Scientist: The target is a surface layer protein A domain-containing protein from Levilactobacillus, or possibly one domain of it: MNKMFKLGVTALVAVSFGGVTTTTADAATWHKGLPKIIRHKMYRTKFNHKYGYLDYDWYKGTKSVLTTHRPQSGAALTISNTKYKKVGKTYVVKGVDKLATARNKYSGHPSKAYGYYRIRKVSQKKIKIAEGKKAQGSKYVTVQRFYHYPKVNGHAWK

The starting minibinder has 63 residues: MSERVIKLAKAIIEELESKKDFTSDELTDVVEKYFKKNPDLTPEEKEQIFDLVMYRFFGVFYR

Co-folded model of the target and the binder:
């Protein structure tokens, strides 16, 4: 029974055993780091020139750090020490938000702040990604794999 | 908002703008450098400075 229940049976058994329904089954579904679909991979929105320059957003995963950036913006946003779980077709990613954590510290109320992303596969080279928890989060954006930052005036535009 | 807050936020923003491409760690490193040089800043002043910096680069909302 070993919770081969990591195959989804635990919830049914948990109903039979009240204590099990309080369960660490949800905690046991968290995996350290980023899901493979984004680990060591880069994804971007389509390029556009709506504002007279090359505009796009990109998303990059390492083993445990998810970075998002719009090259026009001066800074990237990161979540680190990530973990994830899969709920249906959705990867829910949680990590430490360094900027939000820093703000808490500077304002005199130090506490760790977390960021969340939801990721779904679309195809071999495309995913949907959204910021935040489902109930309060943003809408999904479709992004495609890429391997090289575009160059503008001889420099990587990243 | 105090003149001091505005002046420090402007200095931080100008230094970050000169980098052109920086990480969250680099952002906080610059901010903390200025806070270390000004140890009498209150938590309220630090919050205001940081929020002005965040507004400049990300607007009022994180993505």
């Amino acid at each position: 029974m070993n919770k081969m229940f990591k195959l989804g049976v635990t919830a049914l058994v948990a109903v039979s055993f009240g204590g099990v329904t309080t369960t660490t089954a949800d905690a046991a579904t968290w995996h350290k780091g980023l899901p493979k679909i984004i680990r060591h991979k880069m994804y971007r929105t389509k390029f556009n020139h709506k504002y007279g320059y090359l505009d796009y957003d990109w998303y990059k995963g390492t083993k445990s750090v998810l970075t998002t950036h719009r090259p026009q913006s001066g800074a990237a946003l990161t979540i680190s020490n990530t973990k994830y779980k899969k709920v249906g077709k959705t990867y829910v990613v949680k990590g430490v938000d360094k900027l939000a954590t820093a703000r808490n510290k500077y304002s005199g109320h130090p506490s760790k702040a977390y960021g969340y992303y939801r990721i779904r596969k679309v195809s071999q080279k495309k995913i949907k990604i959204a910021e935040g928890k489902k109930a309060q989060g943003s809408k999904y954006v479709t992004v495609q794999r890429f391997y090289h930052y575009p160059k503008v005036n001889g420099h990587a535009w990243k | 908002m105090s003149e001091r807050v505005i002046k420090l936020a402007k200095a931080i923003i100008e230094e970050l703008e000169s980098k052109k491409d920086f990480t969250s760690d680099e952002l906080t490193d610059v901010v903390e450098k200025y806070f270390k040089k000004n140890p009498d800043l209150t938590p309220e002043e630090k919050e205001q400075i940081f929020d002005l910096v965040m507004y400049r680069f990300f607007g009022v909302f994180y993505r």

Where does it sit?

Colleague: Its second and third helices rest against a target helix bearing Lys98, Leu99, Arg103, Lys105 and Tyr106. It also touches the target's Ser73 to Ala76 loop and neighbouring Leu77. All structures and outcomes here come from computation, with nothing measured experimentally.

Scientist: What happens with p.Lys46Val, p.Glu47Trp and p.Arg63Asp?

Colleague: In binder helix 3, Lys46 touches target Tyr106 and Glu47 forms a salt bridge with target Arg103; terminal Arg63 has no steady partner. The variant is predicted to be very harmful. The binder shifts, and its tryptophan meets Arg103 without charge pairing, but no single substitution can be blamed.

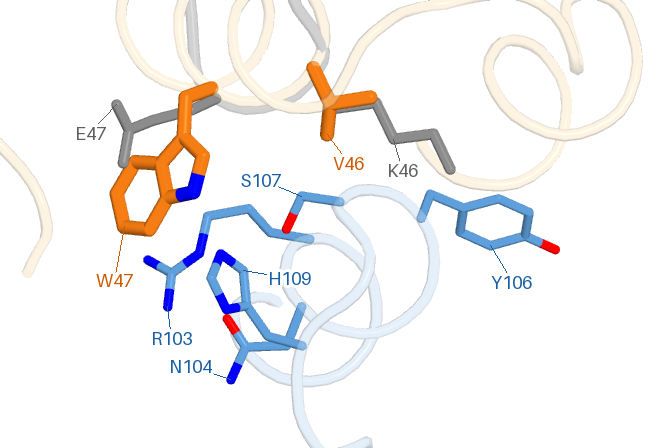
Substitutions p.Glu47Trp and p.Lys46Val, with old side chains gray, new ones orange, and target residues including Arg103 and Tyr106 blue. Dashes in these pictures mark polar contacts in a single prediction; the text follows the consensus of the predictions, so the two can differ.

Scientist: And p.Leu27Phe, p.Glu32Tyr and p.Lys46Ile?

Colleague: In binder helix 2, Leu27 grazes target Ala75 and Leu99, while Glu32 pairs with target Lys105 and hydrogen-bonds to Tyr106, which binder Lys46 also touches. The prediction is very harmful, with no reliable placement. The larger rings may crowd the interface.

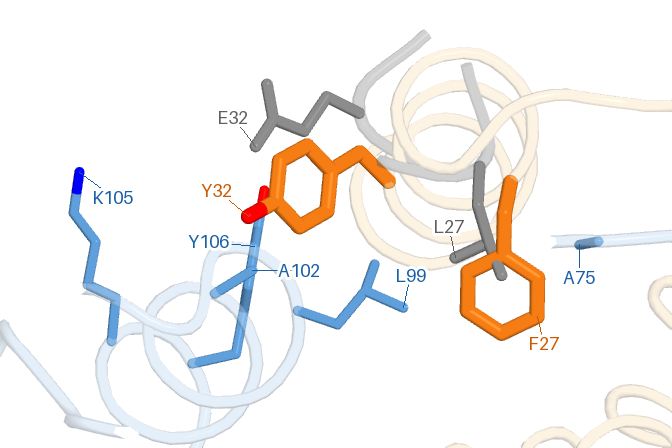
Substitutions p.Glu32Tyr and p.Leu27Phe near target Leu99, Lys105 and Tyr106.

Scientist: What about p.Lys20Arg, p.Asp25Pro and p.Pro43Val?

Colleague: Binder Lys20 brushes target Gly74, Asp25 pairs with target Lys98, and Pro43 touches target Ser107. This set is predicted to be harmful. Arginine reaches target Trp157, but the binder moves, and proline forfeits the salt bridge, which may contribute.

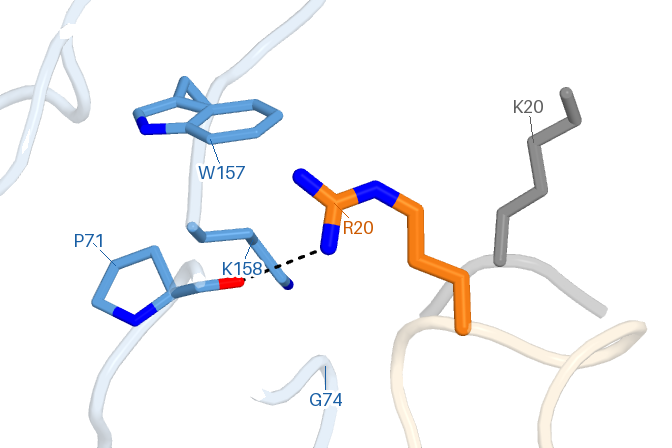
Substitution p.Lys20Arg near target Gly74 and Trp157.

Scientist: What does p.Ser24Phe do alone?

Colleague: Ser24, in binder helix 2, hydrogen-bonds to the target's Ala76 backbone and touches its Leu99. Phenylalanine is predicted to be very harmful. No convincing complex forms, probably because the ring needs too much room.

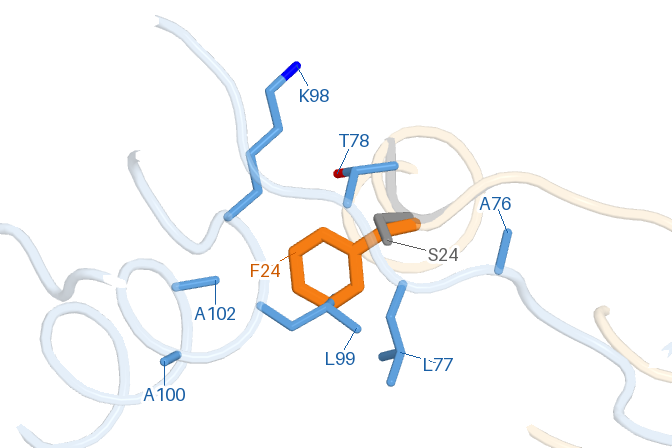
Substitution p.Ser24Phe near target Ala76, Leu77 and Leu99.

Scientist: How about p.Phe22Met, p.Glu32Trp and p.Tyr62Phe?

Colleague: Binder loop residue Phe22 lies against target Gly74 and Ala75, Glu32 against target Lys105 and Tyr106, and Tyr62 against target Leu77 and Leu99. Changing them together is predicted to be very harmful. There are no trustworthy contacts to explain why.

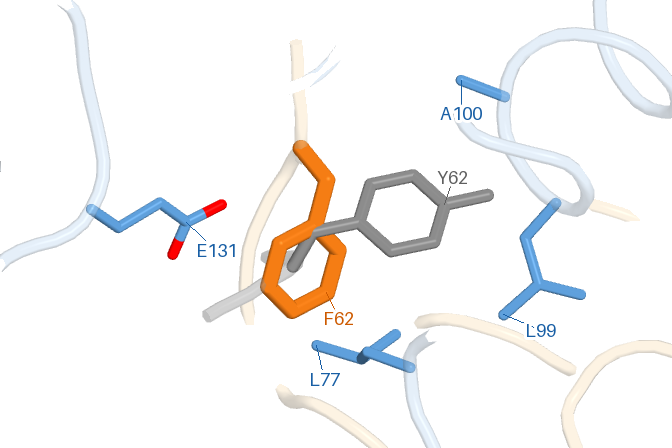
Substitution p.Tyr62Phe near target Leu77 and Leu99.

Scientist: And p.Glu32Arg?

Colleague: This reverses the charge facing target Lys105, and is predicted to be very harmful. The binder finds no dependable position, perhaps because the positive charges repel.

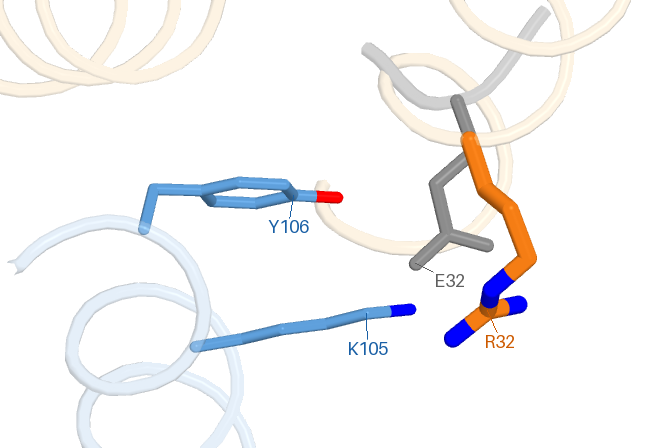
Substitution p.Glu32Arg near target Lys105 and Tyr106.

Scientist: What about p.Glu47Val?

Colleague: Binder Glu47 pairs with target Arg103 and touches Ser107. Valine is predicted to be helpful, and this variant becomes the baseline for further substitutions. It rests against target Tyr106 and Ser107. A compact nonpolar group may suit this surface, especially as binder Asp51 already pairs with Arg103.

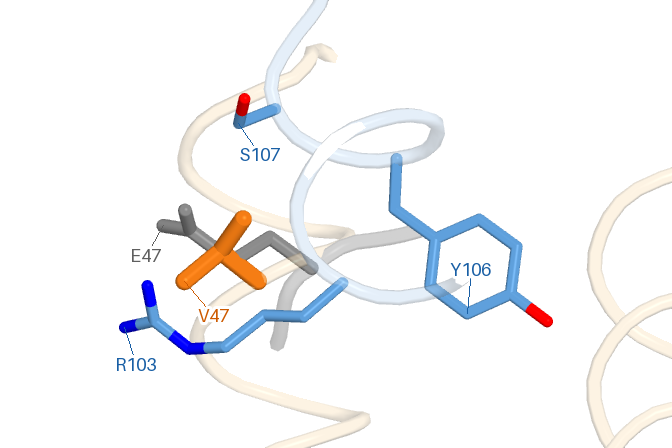
Substitution p.Glu47Val near target Arg103, Tyr106 and Ser107.

Scientist: What comes of p.Glu32Val, p.Lys46Ser and p.Phe58Leu?

Colleague: Binder Glu32 engages target Lys105 and Tyr106, Lys46 now only grazes that tyrosine, and Phe58 in helix 3 touches target Ala75, Leu77 and Leu99. The combination is predicted to be very helpful, and all three join the baseline. Valine and serine meet Tyr106, and leucine keeps Ala75. The binder shifts, bringing its Asp21 to target His155, Trp157 and Lys158. Together, the smaller side chains may permit this new seating.

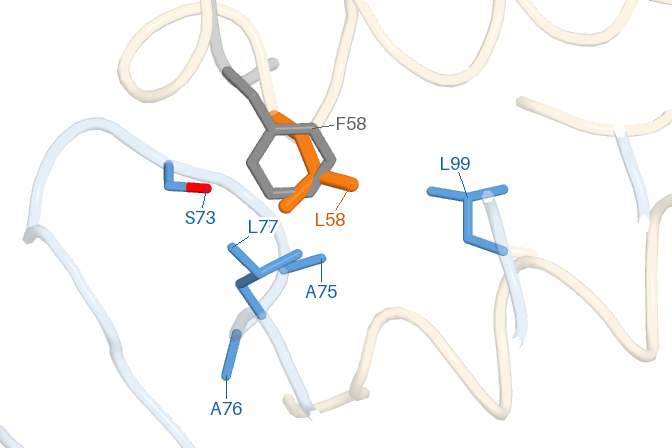
Substitution p.Phe58Leu near target Ala75, Leu77 and Leu99.

Scientist: And p.Asp25Leu, p.Asp29Ala and p.Asp51Glu?

Colleague: Binder Asp25 touches target Thr78 and Lys98, while binder Asp29 and Asp51 pair with target Lys98 and Arg103, respectively. The variant is predicted to be harmless but no real gain, so the baseline stays. Leucine still touches Lys98, alanine loses its contact, and glutamate keeps the Arg103 bridge. The Lys98 bridge seems dispensable in this combination.

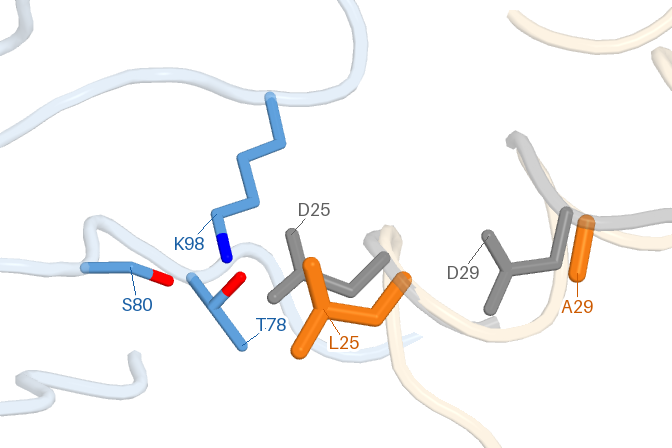
Substitutions p.Asp25Leu and p.Asp29Ala near target Thr78 and Lys98.

Scientist: What does p.Thr28Leu do?

Colleague: Thr28, in binder helix 2, sits against target Lys98 and Leu99. Replacing it is predicted to be very harmful. Leucine meets target Leu99 and Ala102, the binder shifts, and its Asp21 loses the contacts around target His155. Extra bulk probably disturbs the seating.

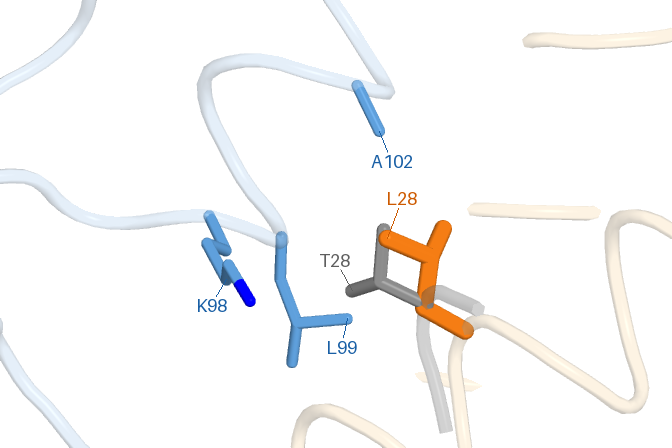
Substitution p.Thr28Leu near target Lys98, Leu99 and Ala102.

Scientist: Suppose p.Thr28Leu comes with p.Phe22Tyr and p.Val60Gln?

Colleague: Besides those Thr28 contacts, binder Phe22 now bonds backbone to backbone with target Ala76, and binder Val60 touches target Arg70, Gln72 and Ser73. This is also predicted to be very harmful. Glutamine hydrogen-bonds to target Asp57 and Arg70, but tyrosine lacks the Ala76 bond and binder Asp21 again loses contacts. The leucine alone might account for the outcome.

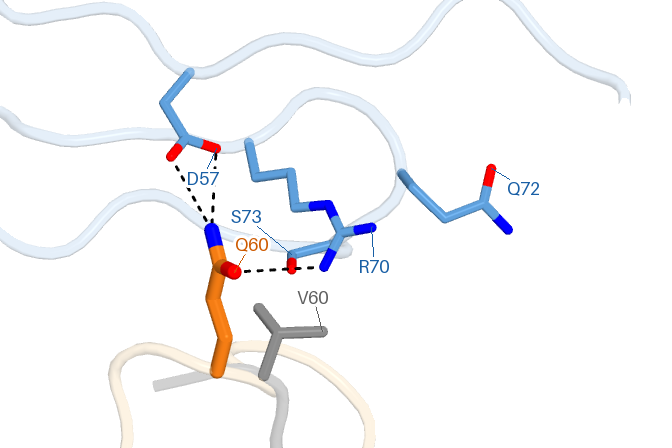
Substitution p.Val60Gln near target Asp57 and Arg70.

Scientist: What about the reversion p.Val32Glu?

Colleague: Binder Val32 touches target Tyr106. Restoring glutamate is predicted to be very harmful. Its bonds to target Lys105 and Tyr106 return, yet the binder shifts and its Asp21 contacts disappear. This isolates valine's importance in the baseline, and suggests that attractive local bonds can favor a poorer overall arrangement.

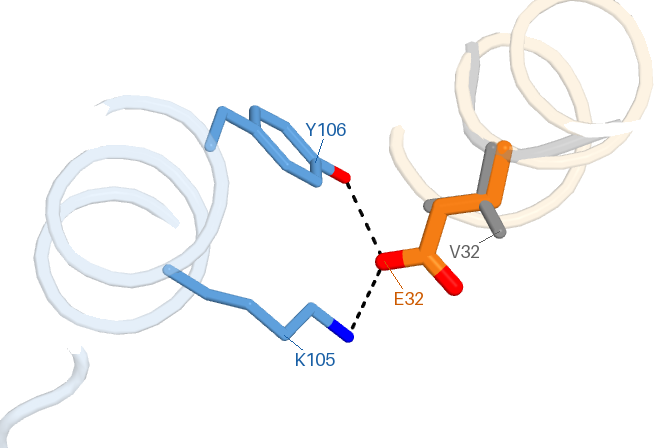
Substitution p.Val32Glu near target Lys105 and Tyr106.

Scientist: And p.Val32Gly, p.Phe50Asp and p.Phe57Ser?

Colleague: Binder Val32 meets target Tyr106. In binder helix 3, Phe50 covers target Leu99, Ala102, Arg103 and Tyr106, while Phe57 bonds through its backbone to target Ser73, Gly74 and Ala75. The predicted effect is very harmful, leaving no credible complex, plausibly because so much nonpolar surface goes.

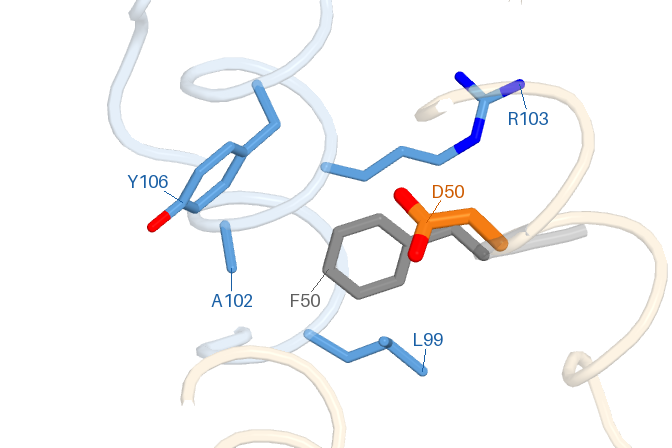
Substitution p.Phe50Asp near target Leu99, Ala102, Arg103 and Tyr106.

Scientist: How do p.Thr23Lys, p.Ser24Phe and p.Leu58Lys fare?

Colleague: Binder Thr23 skims target Ala75, Ala76 and Thr78, Ser24 hydrogen-bonds to the latter two, and Leu58 touches target Ala75. They are predicted to be very harmful, with placement left uncertain. Phenylalanine may again be too large, and lysines may suit this already basic site poorly.

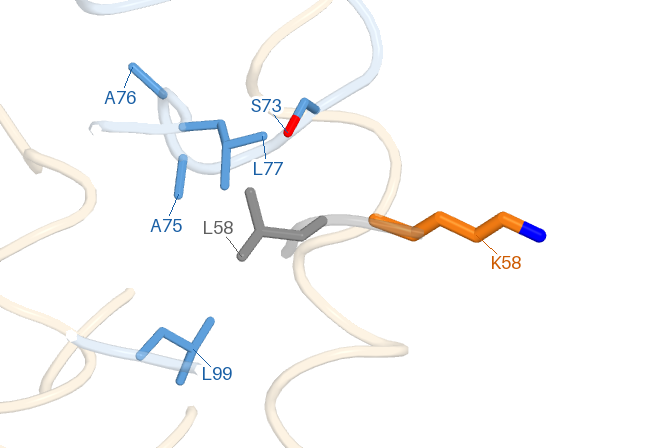
Substitution p.Leu58Lys near target Ala75, Leu77 and Leu99.

Scientist: And p.Phe50Gln alone?

Colleague: The binder's ring spans the target helix from Leu99 to Tyr106. Glutamine is predicted to be very harmful, and no reliable arrangement emerges. A flexible polar side chain presumably cannot replace that broad hydrophobic contact.

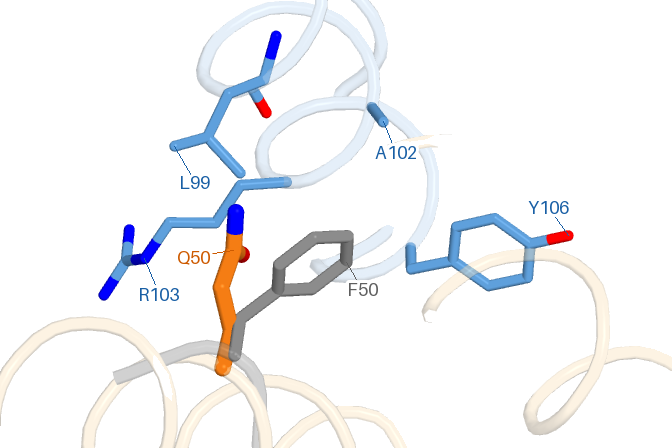
Substitution p.Phe50Gln near target Leu99, Ala102, Arg103 and Tyr106.

Scientist: What about p.Phe57Glu, p.Leu58Tyr and p.Phe61Glu?

Colleague: Binder Phe57 and Leu58 lie along target Ser73 to Ala75, and binder Phe61 against target Thr68, His69, Arg70 and Leu77. This variant is predicted to be harmful. Tyrosine gains target Leu77 and a bond to Ala76, but binder Glu57 keeps only its Ser73 bond and Glu61 has no steady partner. Those losses probably outweigh the gain.

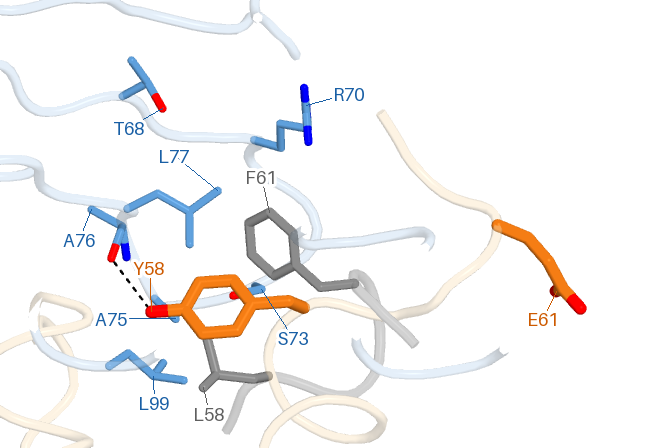
Substitutions p.Leu58Tyr and p.Phe61Glu near target Arg70, Ala76 and Leu77.

Scientist: And p.Asp21His, p.Pro43His and p.Phe57Gln?

Colleague: Binder Asp21 hydrogen-bonds to target His155 and the Lys158 backbone, Pro43 touches target Ser107, and Phe57 holds the loop around target Gly74. The set is predicted to be very harmful, without a dependable placement. Disturbing three separate contact patches may be too much, though their shares are unknown.

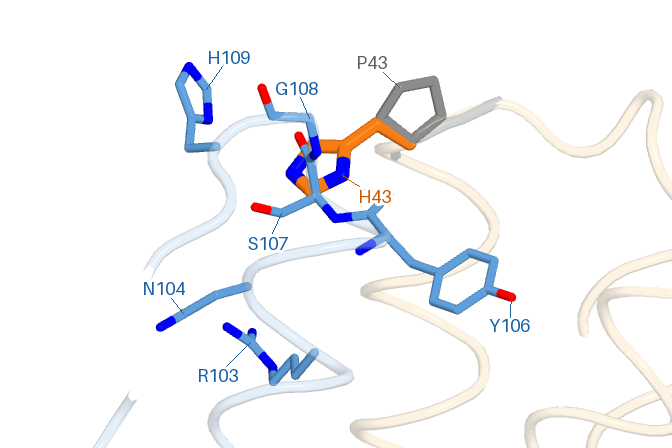
Substitution p.Pro43His near target Tyr106 and Ser107.

Scientist: Which design is best overall?

Colleague: The baseline carrying p.Glu32Val, p.Lys46Ser, p.Glu47Val and p.Phe58Leu, with a confidently modelled interface, is predicted to be far better than the start: MSERVIKLAKAIIEELESKKDFTSDELTDVVVKYFKKNPDLTPEESVQIFDLVMYRFLGVFYR

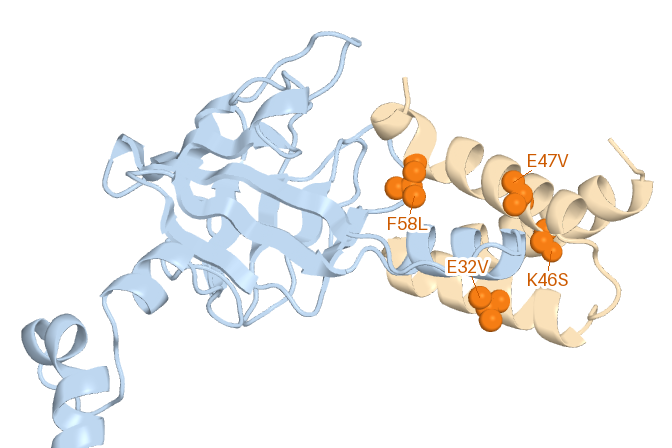
The final complex, with the target pale blue, the binder pale orange and side chains differing from the start as orange spheres.

Scientist: So what does this target want from a binder?

Colleague: The predictions favor an aromatic Phe50 on the binder, covering target Leu99 to Tyr106, with compact valines at binder positions 32 and 47 and small residues at 24 and 28. Binder Ser46 and Leu58 fit this arrangement, though neither is assessed alone. The modelled interface also uses binder Asp21 against target His155 and Trp157, an acid at binder position 51 facing target Arg103, backbone bonds from binder Phe22 and Phe57 to the target's Ser73 to Ala76 loop, and binder Phe61 against target Leu77.

The predictions disfavor bulk at binder positions 24 and 28, a polar residue at 50, and glutamate or arginine at 32. Although the target helix is rich in positive charge, they favor a close overall fit above adding every possible salt bridge.